A tryptophan lay exposed on a helix of the cobalamin biosynthesis protein CbiX, from unclassified Verrucomicrobiota, with a phenylalanine beside it and lysines and arginines around it. This surface was the site for a 70-residue helical minibinder. None of the binders described here was made or assayed, and their structures and effects on binding are all predictions.

The target sequence: MPAKKKTGVLLVTHGSKLKEANWSMFPIVRELRRRLGNDCIAPCFMELGRPDIPTAVQKLICRGCNHLFVHAFFLVPGKHLQNDIPSIVKEALKDHRGVSFEIGDAMFTDPGLTDLVEQRLSHLLAGDNAIG

The starting binder: SAEEEIEEFIEQLAQVFGPETVEIIVSMYEKKKKKSKKAKGLSEPQYVAWALDMLEDIAMDVKEELKKKQ

Here is the predicted structure of the unmutated complex.
């Protein structure tokens, strides 16, 4: 019988030498796990932070995931999303036959991004009109 | 090595939480590590993933406790 598909999520950021900036991702991940009812969501960093991508891949494989969805916190598509991240994930999976992966689209293509920015700008501009 | 990767993550936590809080986090991690049978038999990469996952969970729990005292 074919294995049941179990998708894990890699939440990838670039990384920063400012460790508080790196840490800001972890509360987001915990909340996502809670909201989605899914503990197969792992944060990772391309550079300058831990865990790195290979470590996060190992975590998801150890949790029984056989398909990895890669969500990069990059606004626009670029060389990292098109080349670097797929290469790193592919190398991390070289000894794990039966585990596949896919790369999500850049966040810039999500219409919800415009909604979020609109909400923030509307709040800001409403404050400018406050009666003194 | 595994120890170096784990230590780097702990140093990351120390820069975020400060030395007193990270000492608590590491103490809790060491206690859970000592009681865990799952760590036995793990390859080095699997052990690093397991350890960092545990440290992350502990750090988030400690952060939530500190937040409640505000």
């Amino acid at each position: 019988m074919p294995a049941k598909k179990k998708t894990g999520v890699l939440l990838v950021t670039h990384g920063s030498k400012l460790k508080e900036a790196n840490w800001s991702m972890f509360p987001i991940v915990r909340e996502l796990r809670r909201r989605l009812g899914n503990d197969c969501i792992a944060p990772c960093f391309m550079e300058l932070g831990r865990p790195d991508i290979p470590t996060a891949v190992q975590k998801l494989i150890c949790r029984g995931c056989n398909h990895l969805f890669v969500h990069a916190f990059f606004l626009v598509p670029g060389k990292h999303l098109q080349n670097d991240i797929p290469s790193i994930v592919k190398e991390a999976l070289k000894d794990h036959r039966g585990v596949s992966f896919e790369i999500g689209d850049a966040m810039f293509t999500d219409p919800g991004l415009t909604d979020l920015v609109e909400q923030r700008l509307s709040h800001l501009l409403a404050g400018d009109n406050a009666i003194g | 090595s595994a120890e170096e990767e784990i230590e780097e993550f702990i140093e990351q936590l120390a820069q975020v939480f400060g030395p007193e809080t990270v000492e608590i986090i590491v103490s809790m991690y060491e206690k859970k590590k000592k009681k865990s049978k799952k760590a036995k038999g793990l390859s080095e990469p699997q052990y690093v993933a397991w350890a960092l996952d545990m440290l992350e969970d502990i750090a988030m729990d400690v952060k939530e406790e500190l937040k409640k005292k505000q």

The binder met the target with its first and fourth helices. Each variant was compared with the parent sequence, meaning the best design up to that point.

The variant with F9A, Q12E and V16Y scored far below the starting binder. The model could not place it reliably, so only the old contacts offered clues. In helix 1, F9 had rested against the target's F26 and R50, Q12 had hydrogen-bonded to the R50 backbone, and V16 had touched the target's K19 and W23. Alanine may have left a hollow, or tyrosine may have crowded the tryptophan.

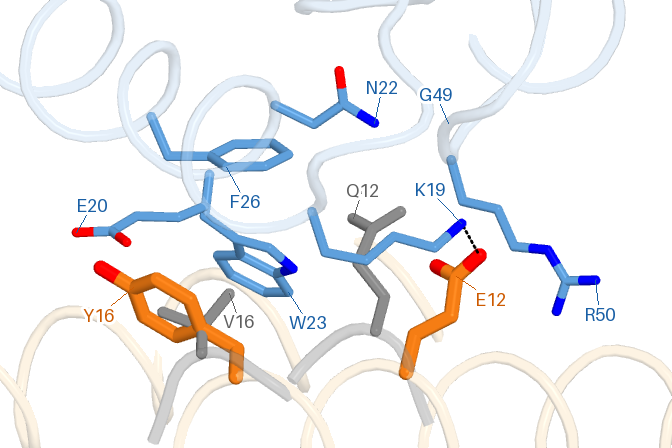
Q12E and V16Y near the target's K19, W23 and R50, with old side chains in gray, new ones in orange and target residues in blue. Here and below, any dashes link polar atoms that lie close in one sampled model; a bond that most other predictions lack is treated as absent in the text.

F9I, F17L and E56A together were predicted to destabilize the complex severely, and gave no dependable pose. The binder gave up the aromatic rings that had met the target's F26, R50 and W23, along with the salt bridge from E56 in helix 4 to the target's R33. Isoleucine and leucine are hydrophobic, but lack a ring's broad, flat face.

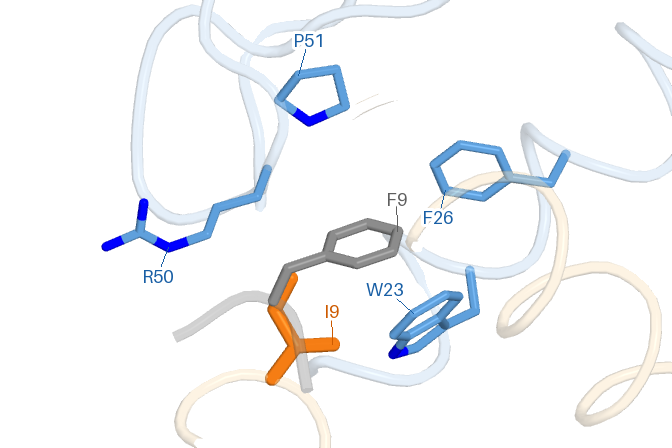
F9I beside the target's W23, F26, R50 and P51.

With F17Y, L52I and D53N, the binder was much less likely to bind, by the model. Its position became uncertain despite the conservative swaps. Tyrosine added a hydroxyl near the target's W23, isoleucine moved a branch point beside its P51, and asparagine removed the charge that had paired with its K59 and R63. Any of these could have mattered.

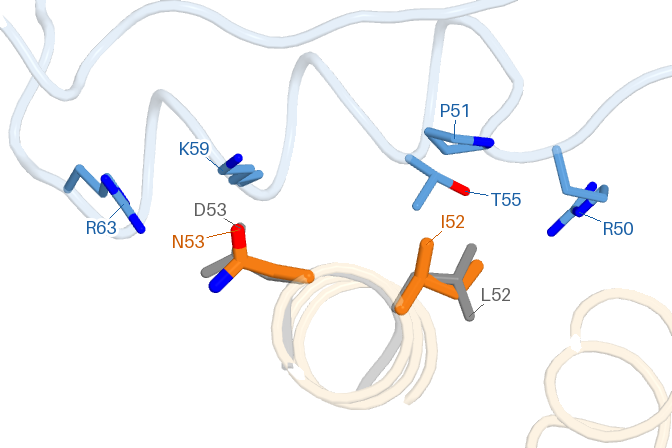
D53N and L52I, laid onto the parent's pose, with the target's P51, K59 and R63.

The combination of F9L, D53A and E56A scored far below the parent sequence. No convincing complex emerged. Helix 4 had lost the carboxylates that paired with the target's R33, K59 and R63, a plausible cost on so basic a surface, though the ring at binder position 9 was gone as well.

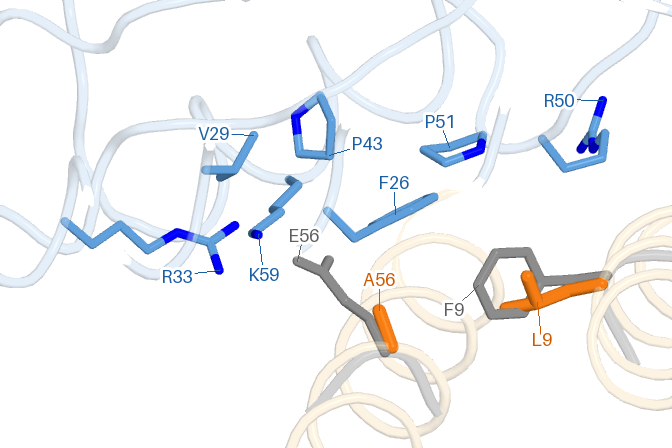
E56A and F9L, laid onto the parent's pose, with the target's F26, R33 and R50.

E8S, A59L and D61Q made binding less likely, by the model, which settled on no firm arrangement. The binder's E8 had leaned on the target's R50, and D61 had formed a salt bridge with its R30. Besides neutralizing both, the variant put a bulkier side chain where the binder's A59 had met the target's W23.

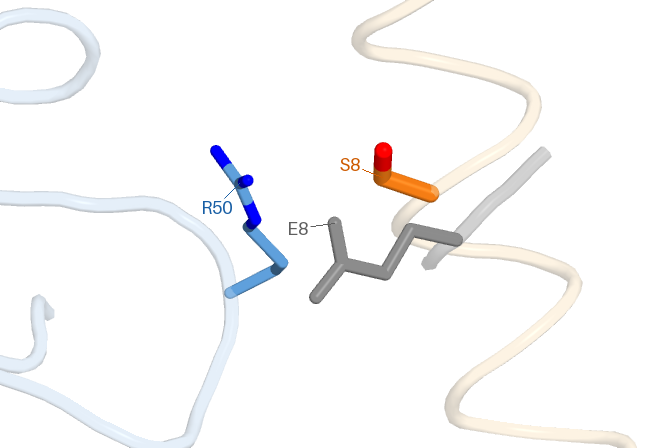
E8S next to the target's R50.

A variant carrying F9Q, A59V and K63Y was predicted to destabilize the complex greatly. It could not be docked with any certainty. A polar amide replaced the ring against the target's F26, and a branched valine replaced the alanine against its W23. The binder's K63 had only grazed the target's W23 and P27, so it had little contact to lose.

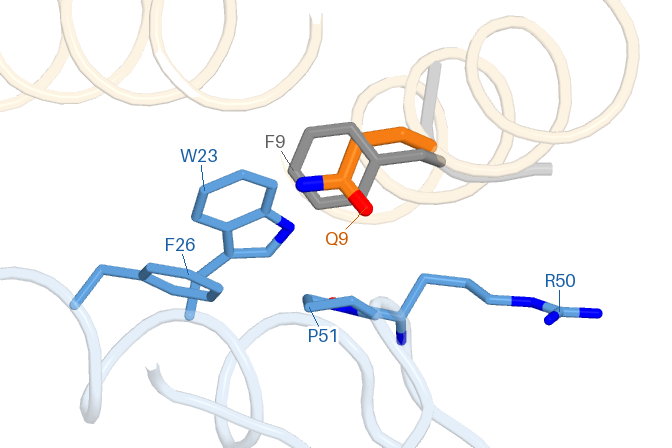
F9Q among the target's W23, F26, R50 and P51.

The pair D57N and M60L scored above the parent sequence. In helix 4, D57 had scarcely reached the target's R30 and R33, whereas N57 hydrogen-bonded to R30, in part through backbone. L60 kept methionine's contacts with the target's W23, F26, P27 and R30, and the binder's K63 settled against W23. The new bonds may have helped, as may leucine's lower flexibility, but their shares could not be separated. Both swaps entered the parent sequence.

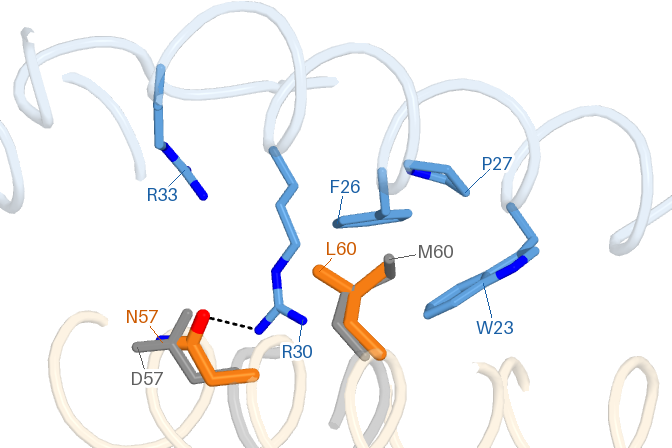
M60L and D57N with the target's W23, F26, P27, R30 and R33.

Q15M, E56Q and A59Y left the binder far less likely to bind, by the model. Its pose was unresolved. Methionine replaced a polar neighbor of the target's K19, glutamine could not reproduce the salt bridge to its R33, and tyrosine probably needed more room than the binder's A59 had occupied beside the target's W23.

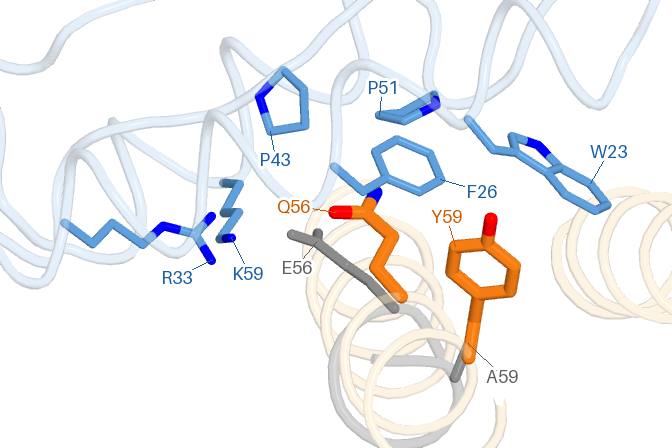
E56Q and A59Y near the target's W23, F26 and R33.

P45K, L52Y and K63E, all in helix 4, were predicted to stabilize the complex. The binder's L52 had touched only the target's P51, but Y52 spread across R50, P51, T55 and K59. The binder's E63 gained a hydrogen bond to the target's W23, whose indole NH suits a carboxylate, while K45 touched the target's Q58 as proline had. Elsewhere, Q12 shifted from the target's K19 toward G49 and R50, and D53 kept its salt bridges with less packing. The wider aromatic contact and the new bond were plausible sources of the gain, and all three swaps were carried forward.

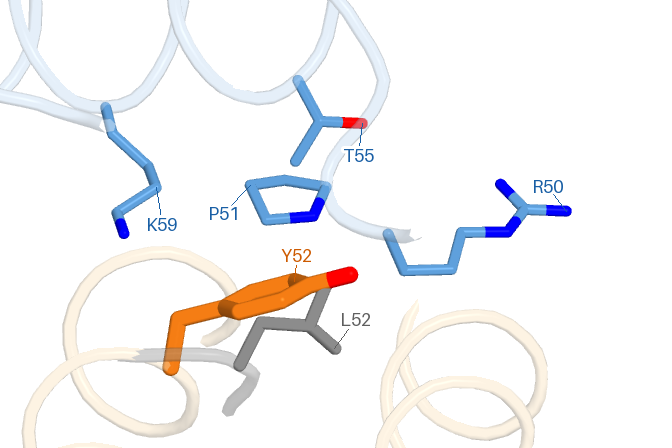
L52Y against the target's R50, P51, T55 and K59.

The variant with F17M and D53P scored far below the parent sequence. M17 still touched the target's W23, but P53 lost the salt bridges to its K59 and R63. Proline also lacks the backbone NH that a helix normally uses, so it may have strained helix 4.

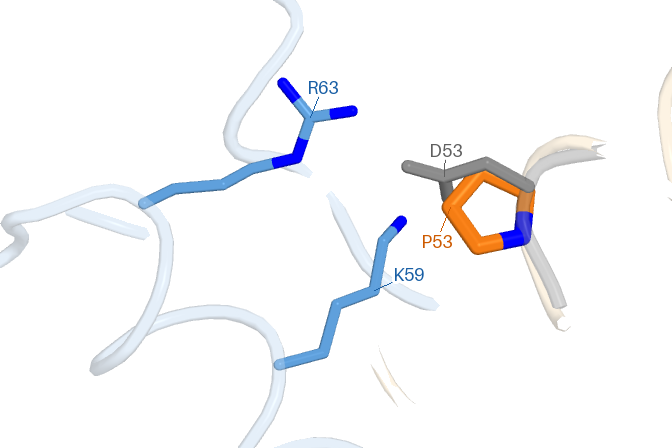
D53P opposite the target's K59 and R63.

By the model, E5Y and F9Q made binding much less likely. The binder's E5 had formed a salt bridge with the target's R50, whereas Y5 found no lasting partner. Q9 lost the target's F26 and only brushed R50. The arginine had apparently been well served by an acid for its charge and a ring for its long side chain.

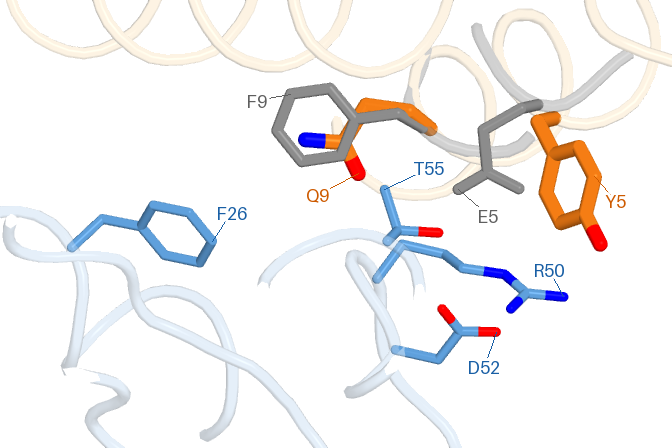
E5Y and F9Q with the target's F26 and R50.

Combining E8G, Q12E and Q15E in helix 1 was predicted to stabilize the complex. E12 retained glutamine's hydrogen bond to the backbone of the target's R50 and added a salt bridge to its K19, which E15 also continued to touch. G8 gave up the packing and salt bridge that E8 by then made with R50, and E5 packed less against that arginine. Moving negative charge toward K19 seemed to outweigh these losses, and the variant became the parent sequence.

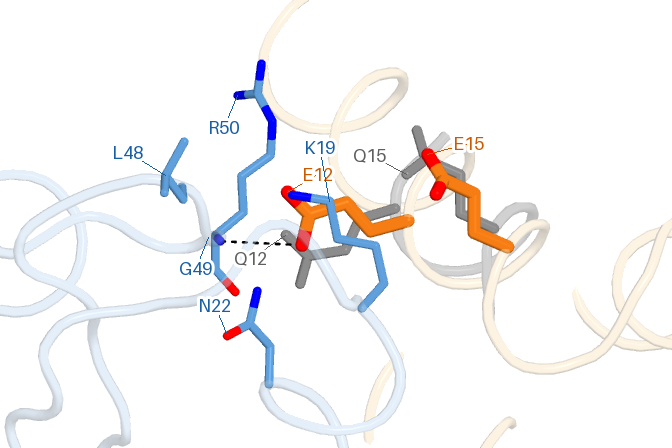
Q12E and Q15E near the target's K19, G49 and R50.

E15D, Q46L and L60S scored far below the parent sequence, with no trustworthy pose. The binder's acid beside the target's K19 was shortened, and its contact with the target's C62 became hydrophobic. The likeliest cost was at binder position 60, where a small, polar serine could hardly cover the target's W23, F26, P27 and R30.

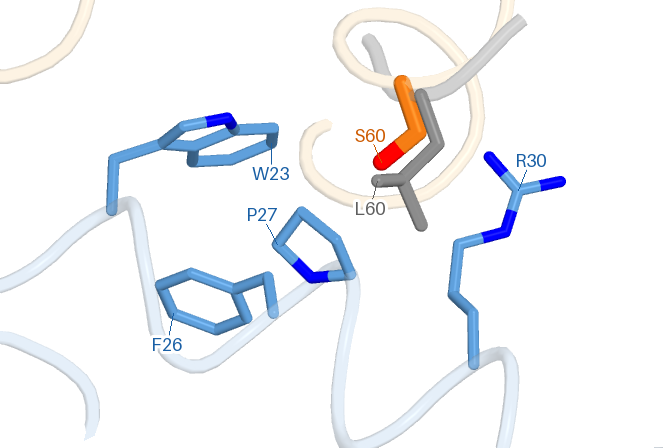
L60S facing the target's W23, F26, P27 and R30.

The swaps E15Q and E56V were predicted to destabilize the complex markedly. Q15 stayed against the target's K19, and V56 packed against its W23 and F26 but could not pair with R33, which turned to the binder's D53. Meanwhile E12 lost its bond to the target's R50 backbone, and Y52 left the target's K59. Extra hydrophobic contact did not appear to repay the loss of the acids.

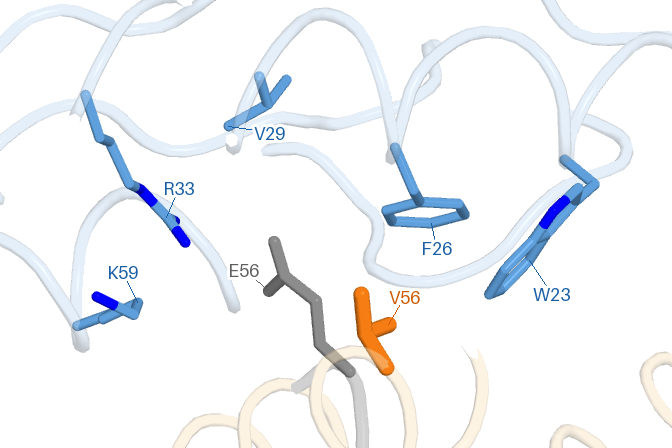
E56V with the target's W23, F26 and R33.

With G8W and F9W, the binder was far less likely to bind, by the model. Both rings found partners: W8 met the target's G49 and R50, and W9 its W23, F26 and R50. The binder's D53 and E56 also gained contact with the target's K59. However, E12 lost its hold on G49 and R50, including the backbone hydrogen bond, which suggested that the bulky rings had displaced it from that loop.

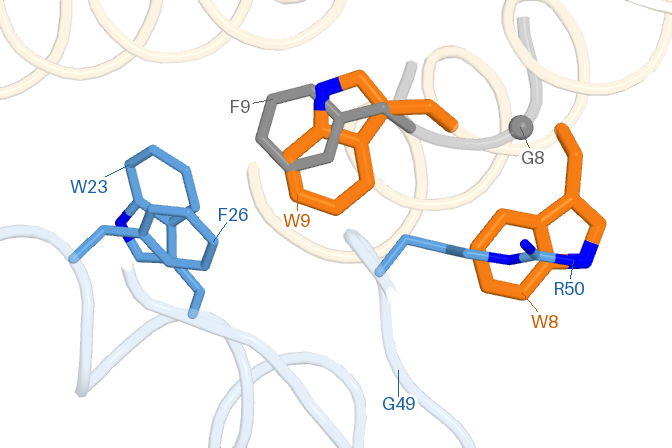
F9W and G8W beside the target's W23, F26, G49 and R50.

A variant with E12D, E56N and A59G scored far below the parent sequence. The model found no secure placement. Aspartate may have been too short to span the target's K19 and R50 backbone, and asparagine offered no charge to its R33. Glycine removed the methyl group against the target's W23 and may have loosened helix 4.

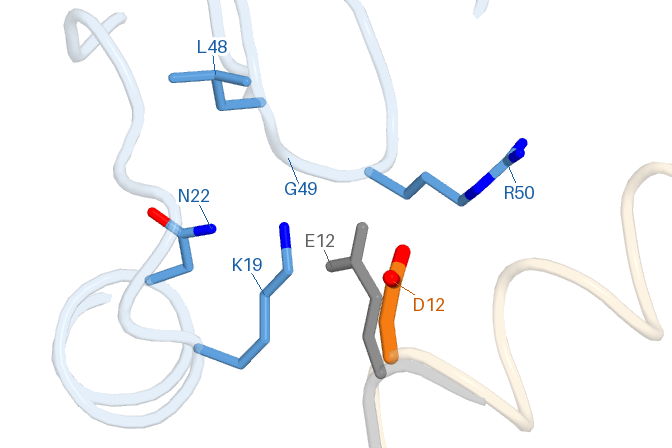
E12D, laid onto the parent's pose, with the target's K19, G49 and R50.

G8D, D53R and L60G were predicted to destabilize the complex strongly, leaving its geometry undetermined. D8 restored an acid near the target's R50, but the binder's R53 brought positive charge toward the target's K59 and R63. G60 had no side chain for the hydrophobic patch that leucine had covered.

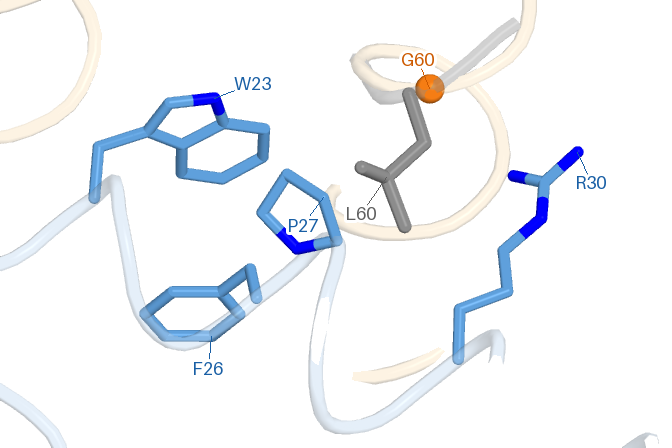
L60G, laid onto the parent's pose, with the target's W23, F26, P27 and R30.

Binding became much less likely, by the model, with V16K, L60Q and E63V. The binder's K16 still touched the target's E20 and W23 but lost K19, a like charge. Q60 gained a hydrogen bond to the backbone of the target's F26 but lost P27, and V63 no longer held W23 at all. The new bond seemed poor compensation for more polar packing around the tryptophan and the loss of its hydrogen-bond partner.

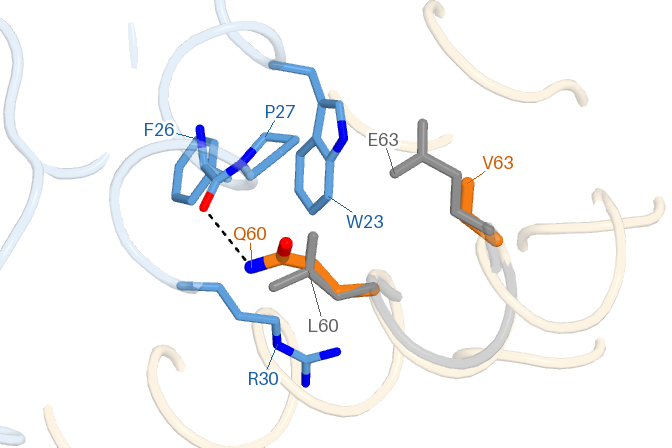
L60Q and E63V with the target's W23, F26, P27 and R30.

The set E5D, A59M and D61T scored far below the parent sequence. D5 kept the salt bridge to the target's R50 and added a backbone hydrogen bond, M59 still touched its W23, and E56 gained a salt bridge to its K59. At the target's R30, however, T61 lost aspartate's salt bridge and N57 lost its backbone hydrogen bond. That weaker hold may have contributed, though the contacts did not fully explain so large a drop.

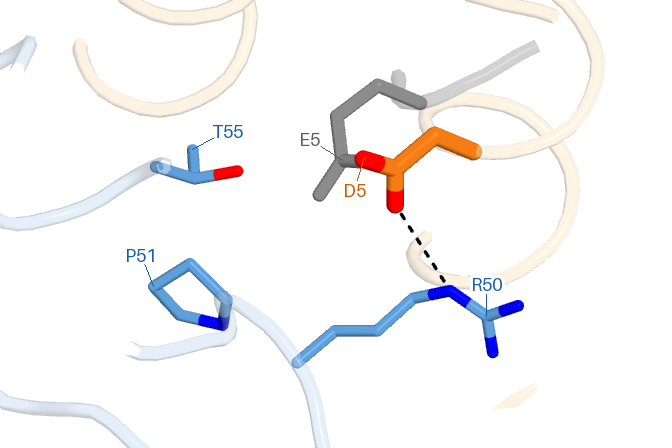
E5D near the target's R50, P51 and T55.

The best design overall carried E8G, Q12E, Q15E, P45K, L52Y, D57N, M60L and K63E. It scored far above the starting binder, and its interface was predicted with confidence.

Its sequence: SAEEEIEGFIEELAEVFGPETVEIIVSMYEKKKKKSKKAKGLSEKQYVAWAYDMLENIALDVEEELKKKQ

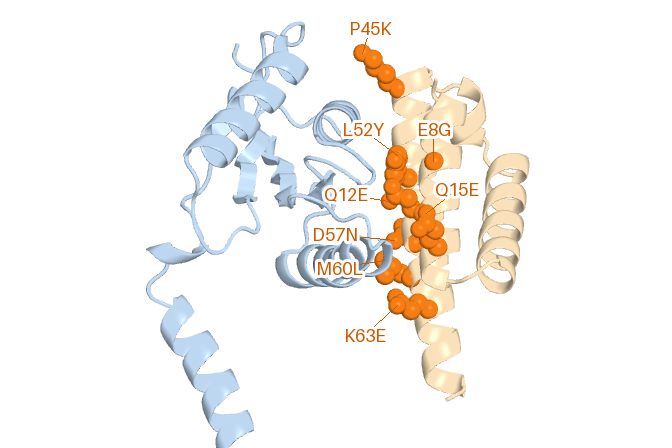
The final complex, with the target in pale blue, the binder in pale orange and side chains that differ from the start as orange spheres.

Because swaps always came in groups, the lessons for single positions remained inferences. The predictions favored a closely fitted hydrophobic center over the target's W23 and F26, formed by the binder's F9, L13, V16, F17, A59 and L60. They favored phenylalanine at 9, alanine at 59 and leucine at 60, with E63 accepting a hydrogen bond from the tryptophan and Y52 covering the target's P51 and its neighbors.

Around that center, they favored binder acids matched to target bases: E5 to R50, E12 to K19, D53 to K59 and R63, E56 to R33, and D61 and E64 to R30, which also bonded to the neutral N57. The changes to avoid, by the model, were removing the acids at binder positions 53, 56 and 61, making position 60 small or polar, resizing 9 or 59, and crowding E12 away from the backbone of the target's R50.